# Reshaping an antibody against ribosomal protein uL29

A phenylalanine juts from a helix of the large ribosomal subunit protein uL29, with an arginine and a second phenylalanine about one turn away. This protein is our target, and the binder is an antibody Fv. Every structure and binding outcome here is computed, and none comes from an assay.

Target sequence: MNAKDLRDKTVDELRDELANLKKESFNLRFQQATGQLENTAGIKAARRNAARVKTILNEKAAAAAE

Starting antibody: VH: QVQLVQSGAEVKKPGASVKVSCKASGYTSTGYIDHWVRQAPGQGLEWMGRIVYVYGITKYAPRLQDRVTMTRDTSTSTVYMELSSLRSEDTAVYYCARDVEDASLYWGQGTTVTVSS VL: DVVMTQSPLSLPVTLGQPASISCKSSQSPDDEGIYITLNWFQQRPGQSPRRLIYETFMQDSGVPDRFSGSGSGTDFTLKISRVEAEDVGVYYCMQGNKNLVTFGQGTRLEIK

Co-folded model of the target and the binder:
Amino acid sequence: MNAKDLRDKTVDELRDELANLKKESFNLRFQQATGQLENTAGIKAARRNAARVKTILNEKAAAAAE
Amino acid sequence: QVQLVQSGAEVKKPGASVKVSCKASGYTSTGYIDHWVRQAPGQGLEWMGRIVYVYGITKYAPRLQDRVTMTRDTSTSTVYMELSSLRSEDTAVYYCARDVEDASLYWGQGTTVTVSS
Amino acid sequence: DVVMTQSPLSLPVTLGQPASISCKSSQSPDDEGIYITLNWFQQRPGQSPRRLIYETFMQDSGVPDRFSGSGSGTDFTLKISRVEAEDVGVYYCMQGNKNLVTFGQGTRLEIK
């Protein structure tokens, strides 16, 4: 999901996306702890996506404050 | 509401063992990673190890791996940490902490273990 | 073993002023592409630790917006934009890789 797609989302949609990324983060930690983690590329993608979503939430918060 | 309640304070002599319990309540899921962390008086936090609750898979800190055992009892929703061959430097508050699917981390209230001769 | 080094170890701060705590890893925690998390914890006097930040920058539930995390590679930072009286305590960074978890030595934040 690219930054342009994320900027078109509402604050509520972005908060939902962060909640999903939290769940994915735990699932990856769980898979690692059980020796079942097969794809580390998914970890890097999840980290990049969480960073993008947080940045855009901060931008939207700043715009609302004027 | 997840609660982790730990067993009470213990006073032990050097060379003994201690087994601290951590009982969970407030939910029915079993997809957890439970950590044990201790804190000696006036000192920082030290990770002791963790157990994957549903499978009982453990990993221990290298400094403690020959003295620590972590187990769980799924029928009572309880995890245990046992530390053997106690020394005075094992005097600490022992915490359990549970990593859960919603990315929350829940802490027990702590159990004081005092090792004195 | 990975060592997490915090600075400063003691941080006196005036109420309402910003605070910043640094955490540095002795080696890259991303060994063989393993997922590495950097967390920040607060321990108020007489209490169990409380997680503030996970995944380097994600605020945990109920954590005030004045707390923020940043960093990459081996260098990480916790910032408090405006220190309040309830922020007194010891702050720890923590990294987890594969199956090992390491805490920094702690930073004591006090109001001066």
């Amino acid at each position: 999901m690219n930054a342009k797609d994320l900027r078109d989302k509402t604050v509520d949609e972005l908060r939902d996306e962060l909640a999903n990324l939290k769940k994915e983060s735990f699932n990856l930690r769980f898979q690692q702890a059980t020796g079942q983690l097969e794809n580390t590329a998914g970890i890097k993608a999840a980290r990049r996506n969480a960073a993008r979503v947080k940045t855009i939430l901060n931008e939207k918060a700043a715009a609302a404050a004027e | 509401q997840v609660q982790l309640v730990q067993s009470g304070a213990e006073v032990k002599k050097p060379g003994a063992s201690v087994k601290v319990s951590c009982k969970a309540s407030g939910y029915t899921s079993t997809g957890y990673i439970d950590h044990w962390v201790r804190q000696a008086p006036g000192q920082g936090l030290e990770w002791m190890g963790r157990i994957v609750y549903v499978y009982g898979i453990t990993k221990y800190a290298p400094r403690l791996q020959d003295r620590v055992t972590m187990t769980r009892d799924t029928s009572t929703s309880t995890v245990y940490m046992e530390l053997s061959s106690l020394r005075s430097e094992d005097t600490a508050v022992y915490y359990c902490a549970r990593d859960v699917e919603d990315a929350s981390l829940y802490w027990g209230q702590g159990t004081t273990v005092t090792v004195s001769s | 073993d990975v060592v997490m080094t915090q600075s400063p170890l003691s941080l006196p701060v005036t109420l309402g002023q910003p605070a910043s705590i640094s955490c540095k890893s002795s080696q890259s925690p991303d060994d063989e592409g393993i997922y590495i998390t950097l967390n920040w914890f607060q321990q108020r006097p007489g209490q169990s630790p409380r997680r503030l930040i996970y995944e380097t920058f994600m605020q945990d539930s109920g954590v005030p917006d004045r707390f923020s995390g940043s960093g990459s590679g081996t260098d990480f930072t916790l910032k408090i934009s405006r220190v309040e009286a309830e922020d007194v305590g010891v702050y720890y960074c923590m990294q987890g890789n594969k199956n090992l978890v390491t805490f920094g030595q702690g930073t004591r934040l006090e109001i001066k």

Numbering runs sequentially along each chain. Antibody residues are marked heavy or light, and all others belong to the target.

## Design 1: heavy I33Y + heavy E101Y

Tyrosines replace an isoleucine in CDR-H1 and a glutamate in CDR-H3. The starting antibody cannot be placed reliably on the target, so its contacts are unknown. Predicted binding is reduced. The variant's placement is also uncertain, leaving no structural explanation.

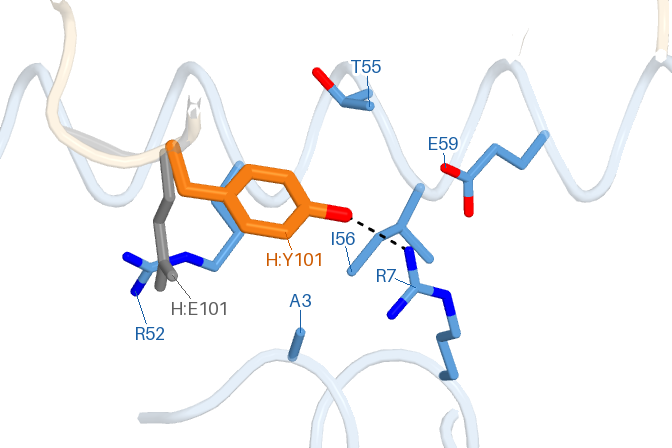
Heavy E101Y (old side chain gray, new orange) near target residues in blue, including Arg52, Thr55 and Ile56, with the old binder overlaid on the new pose. In every panel, a dashed line is a polar contact in that particular model; the discussion ignores those that don't recur across predictions.

## Design 2: light E32Q

This swap removes a negative charge from CDR-L1, at a position with no known partners. Predicted binding is essentially unchanged. No dependable pose emerges, and the start remains the running best.

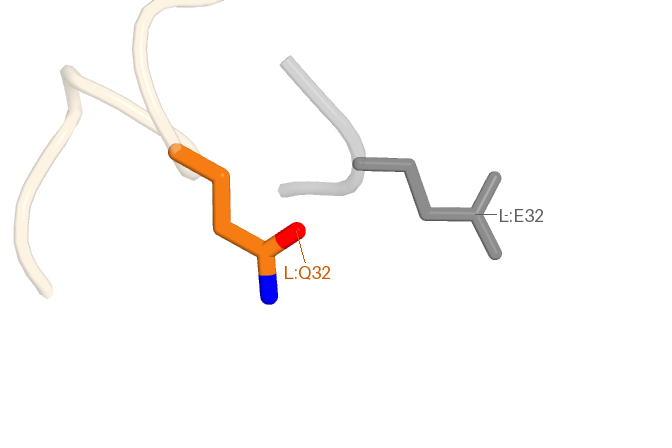
Light E32Q, with the old binder overlaid on the new pose and no target residue close enough to draw.

## Design 3: light I34L

A CDR-L1 isoleucine, its contacts also unknown, becomes its isomer leucine. This leaves predicted binding about the same and the pose unresolved, so the swap is dropped.

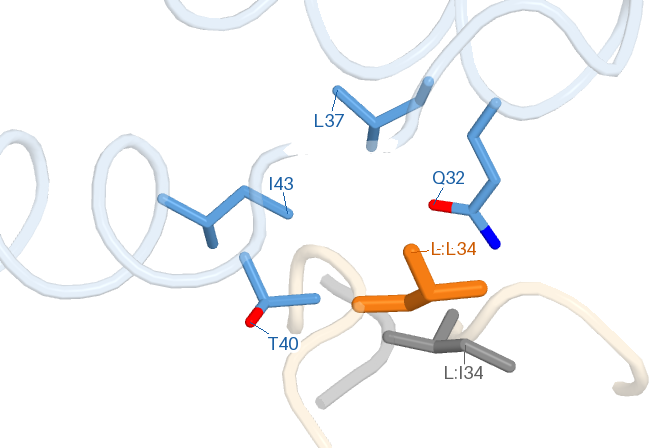
Light I34L with target Gln32, Leu37, Thr40 and Ile43.

## Design 4: heavy Y32V + light G33N

A CDR-H1 tyrosine shrinks to valine and a CDR-L1 glycine becomes asparagine, again with no earlier contacts to go on. Predicted binding holds level. Heavy Val32 grazes Phe26 and Phe30, and light Asn33 brushes Thr40, perhaps too lightly to matter. Neither swap is kept.

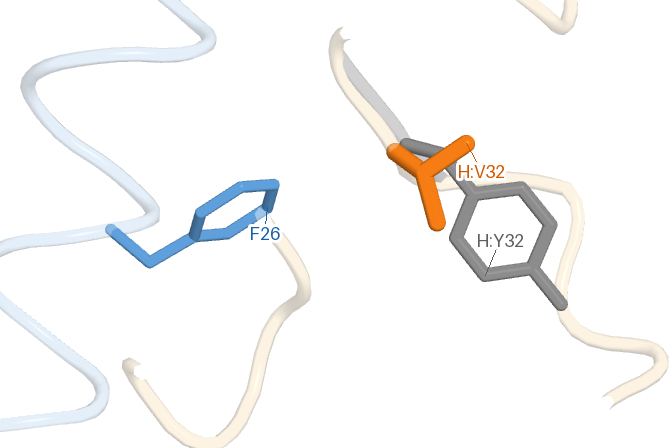
Heavy Y32V beside target Phe26.

## Design 5: heavy Y32V + light I34H

The same valine is paired with a histidine in CDR-L1, still on the unplaced starting antibody. Predicted binding is improved, and this becomes the running best. Heavy Val32 again skims Phe26 and Phe30, while light His34 finds no lasting partner. Comparison with design 4 points to the histidine or the combination, though the contacts do not show why.

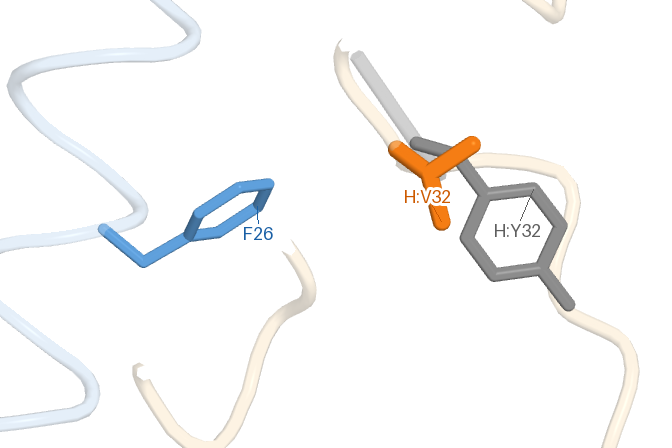
Heavy Y32V with target Phe26.

## Design 6: heavy D99G + light M58E

Heavy Asp99 in CDR-H3 rests against Phe26 and forms a salt bridge with Arg29. Light Met58 in CDR-L2 lies against Leu18, Lys22 and Ala50. With both replaced, predicted binding is reduced and the pose becomes uncertain. Losing the salt bridge or putting a charge beside Leu18 could each be responsible.

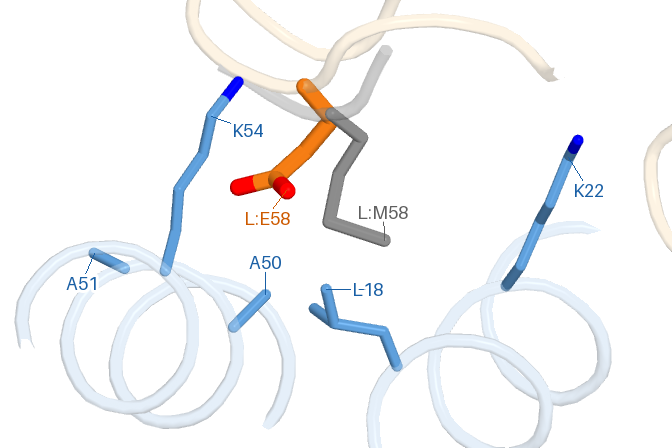
Light M58E among target Leu18, Lys22, Ala50, Ala51 and Lys54.

## Design 7: heavy V32G + light T37S

Both swaps trim side chains: heavy Val32 skims the phenylalanines, and light Thr37 in CDR-L1 just reaches Arg47. Predicted binding shows no real change, so the running best stands. The glycine still brushes Phe26 and the serine Arg47, suggesting that the removed atoms contribute little.

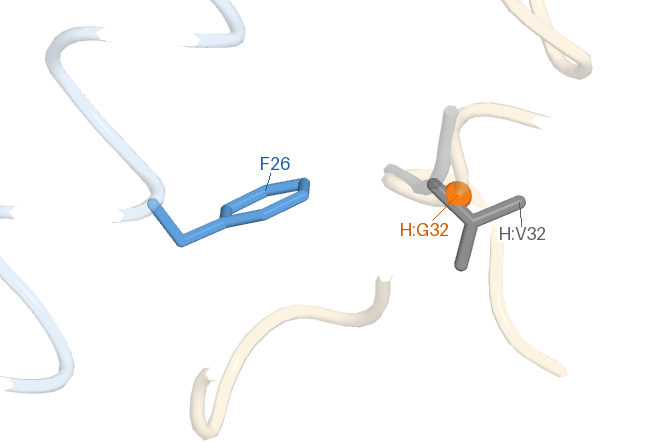
Heavy V32G next to target Phe26.

## Design 8: heavy G31Y + light G96D

Two glycines gain side chains. Heavy Gly31 in CDR-H1 only grazes Phe26 and Phe30, and light Gly96 in CDR-L3 has no consistent contact. The pair improves predicted binding and is carried forward.

Heavy Tyr31 now leans on Phe30, and light Asp96 just reaches Arg29. Light Tyr35 also settles against Arg29, while heavy Arg50 loses its hydrogen bond to the Ala33 backbone. Aromatic packing and an acid near arginine are both plausible gains, but they cannot be separated here.

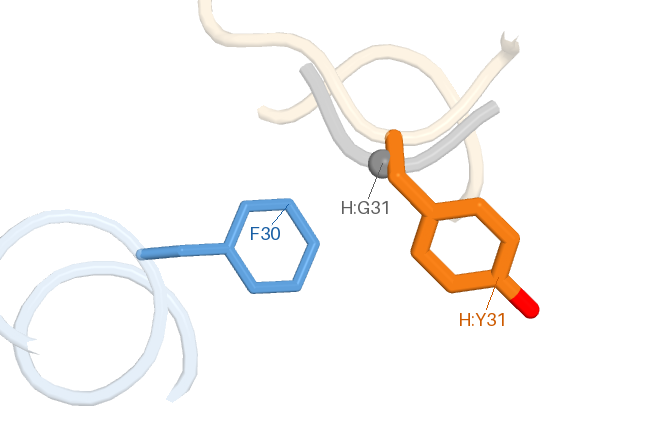
Heavy G31Y beside target Phe30.

## Design 9: heavy I33D + light Y54W

Heavy Ile33 nestles against Phe26, Arg29 and Phe30, while light Tyr54 in the framework contacts Lys22. Swapping in aspartate and tryptophan sharply reduces predicted binding, and no reliable pose remains. Burying a charge against aromatic rings is probably costly even with Arg29 nearby, though the bulkier tryptophan may share the blame.

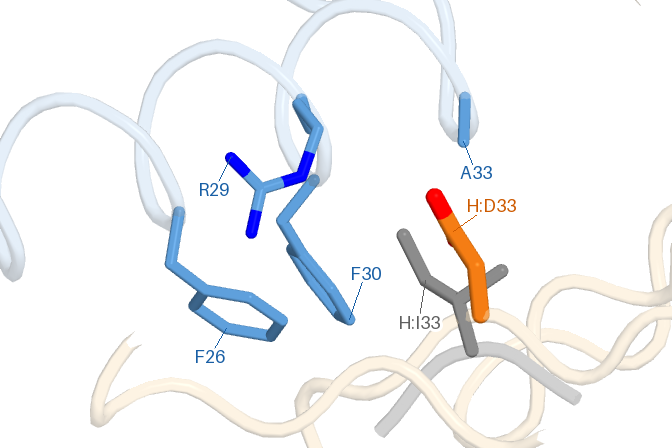
Heavy I33D overlaid on the earlier pose, with target Phe26, Arg29, Phe30 and Ala33.

## Design 10: heavy Y55Q + light M58H

Heavy Tyr55 in CDR-H2 covers Phe30 and Thr34, and light Met58 at this stage touches Leu18. Predicted binding is greatly reduced when they become glutamine and histidine. The antibody can no longer be placed with confidence, possibly because more polar side chains suit these greasy surfaces poorly.

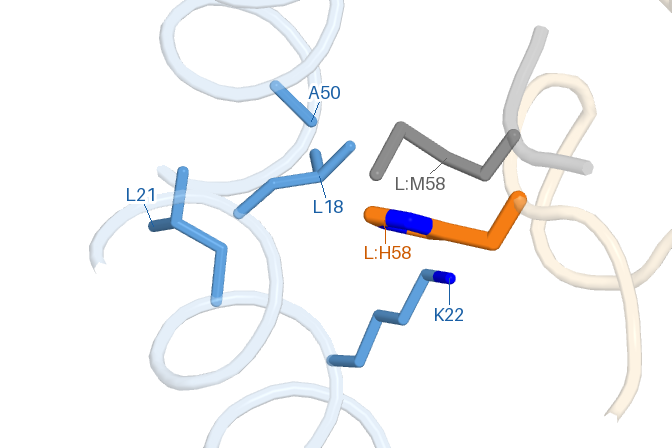
Light M58H with target Leu18, Leu21, Lys22 and Ala50.

## Design 11: heavy Y55V + heavy I57S

Smaller residues replace heavy Tyr55, over Phe30 and Thr34, and its CDR-H2 neighbour heavy Ile57, against Thr34. The result is a large reduction in predicted binding, with no trustworthy pose. Together with design 10, this suggests the tyrosine's broad ring matters, although it is never swapped alone.

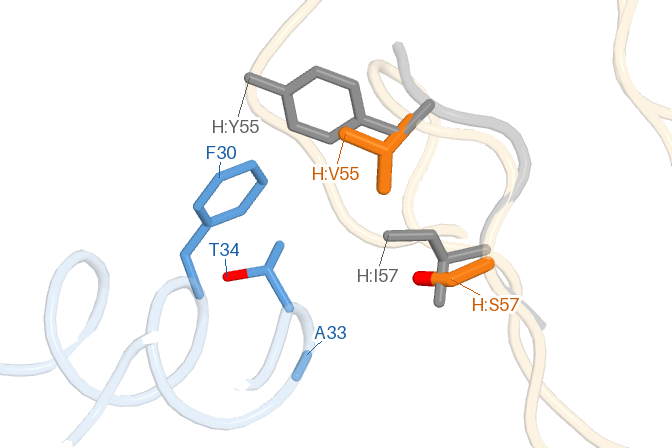
Heavy Y55V + heavy I57S near target Phe30, Ala33 and Thr34.

## Design 12: light Y35R

Light Tyr35 in CDR-L1 lies against Leu28, Arg29, Gln32, Leu37 and Ile43. It also hydrogen bonds to Ser25 and, through its backbone, to Gln32. Arginine here reduces predicted binding.

The new residue retains only a hydrogen bond to Gln32 and contact with Ile43. Elsewhere, heavy Glu101 meets Lys23 and light Tyr54 leaves Lys22. A flexible, positive side chain probably fills this partly hydrophobic, arginine-flanked patch less well than a ring.

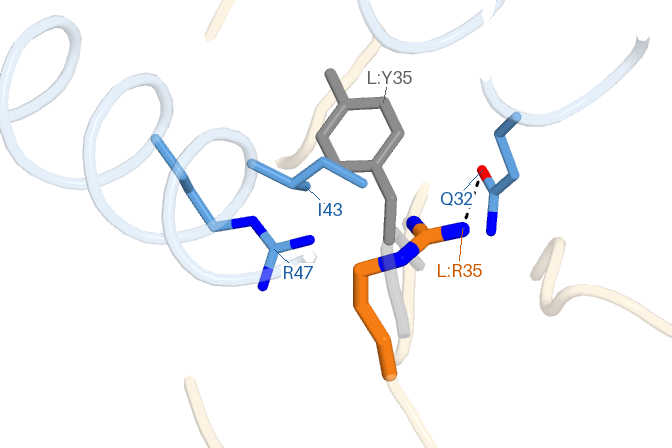
Light Y35R with target Gln32, Ile43 and Arg47, the old binder overlaid on the new pose.

## Design 13: heavy I33M + heavy A103G

Heavy Ile33, against Phe26, Arg29 and Phe30, becomes methionine. Heavy Ala103 in CDR-H3, against Lys22, loses its methyl group. Predicted binding is improved, giving a new running best.

The methionine keeps the same partners, and the glycine lightly touches Lys22, Phe26 and Arg29. Lys22 gains a salt bridge with light Asp60, although it also nears the positive light Arg51, and heavy Val52 leaves Ala33. The glycine may free Lys22 to find the acid, or the pliable methionine may fit the rings better.

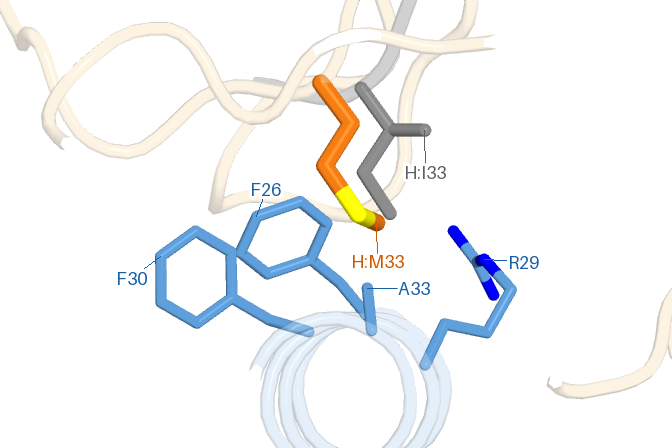
Heavy I33M among target Phe26, Arg29, Phe30 and Ala33.

## Design 14: heavy G103A + light K98N

Heavy Gly103, with its faint contacts around Lys22, reverts to alanine. Light Lys98 in CDR-L3, resting on Gln32, becomes asparagine. Together they reduce predicted binding.

Light Asn98 adds a hydrogen bond to the Gln32 backbone, and heavy Ala103 and light Met58 press on Lys22. However, light Asp60 loses its salt bridge to Lys22, and light Gln59 its hydrogen bond to Lys54. This fits the idea that Lys22 needs room, without isolating the alanine's effect.

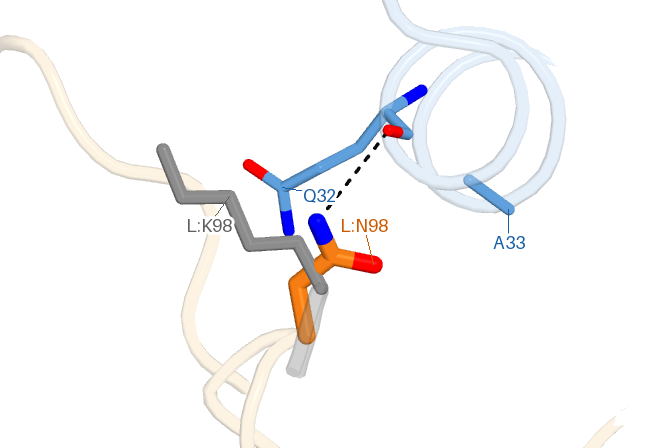
Light K98N beside target Gln32 and Ala33.

## Design 15: heavy E101D

Heavy Glu101, which lies against Phe26, is shortened by one carbon and keeps its charge. Predicted binding is improved, and the swap is kept. The aspartate still meets Phe26, while heavy Arg50 leaves Ala33. These contacts do not explain the gain, though a shorter side chain may cost less to hold still.

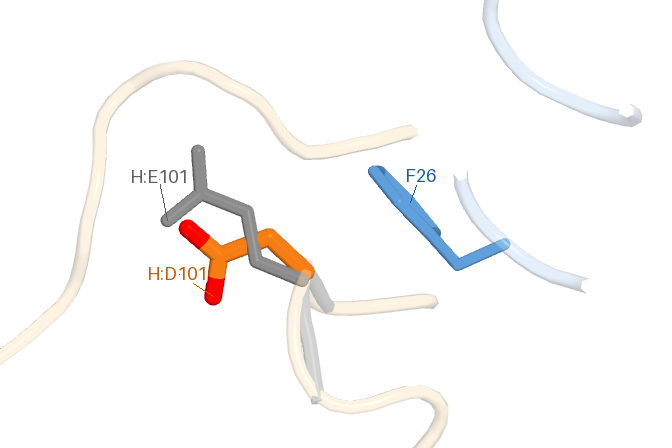
Heavy E101D next to target Phe26.

## The final design

Design 15 is the overall best, with predicted binding greatly improved over the start and an interface modelled with moderate confidence. It carries heavy G31Y + Y32V + I33M + E101D + A103G and light I34H + G96D.

Final sequence: VH: QVQLVQSGAEVKKPGASVKVSCKASGYTSTYVMDHWVRQAPGQGLEWMGRIVYVYGITKYAPRLQDRVTMTRDTSTSTVYMELSSLRSEDTAVYYCARDVDDGSLYWGQGTTVTVSS VL: DVVMTQSPLSLPVTLGQPASISCKSSQSPDDEGHYITLNWFQQRPGQSPRRLIYETFMQDSGVPDRFSGSGSGTDFTLKISRVEAEDVGVYYCMQDNKNLVTFGQGTRLEIK

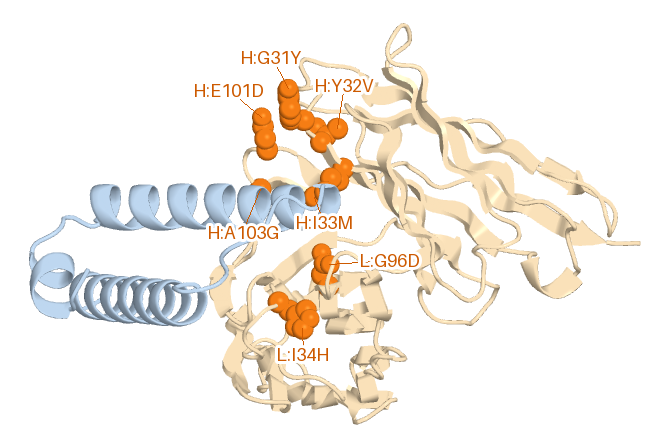
The final complex, with the target pale blue, the binder pale orange and side chains that differ from the start as orange spheres.

## What this target wants

The predictions favor aromatic and hydrophobic cover for Phe26, Phe30 and Thr34, supplied by heavy Tyr31, Met33, Val52, Tyr55 and Ile57. They also favor tyrosine at light 35, where it combines packing around Leu28 and Ile43 with a hydrogen bond to Ser25.

Around this core, the modelled interface meets positive charges with acids: heavy Asp99 pairs with Arg29, light Glu55 with Arg47, and light Asp60 with Lys22. In CDR-H3, aspartate is preferred to glutamate at heavy 101, and probably glycine to alanine at heavy 103.

The predictions argue against arginine at light 35. On the weaker evidence of paired swaps, they also disfavor a charge at heavy 33, smaller residues at heavy 55 and 57, polar replacements for light Met58, and loss of the acid at heavy 99.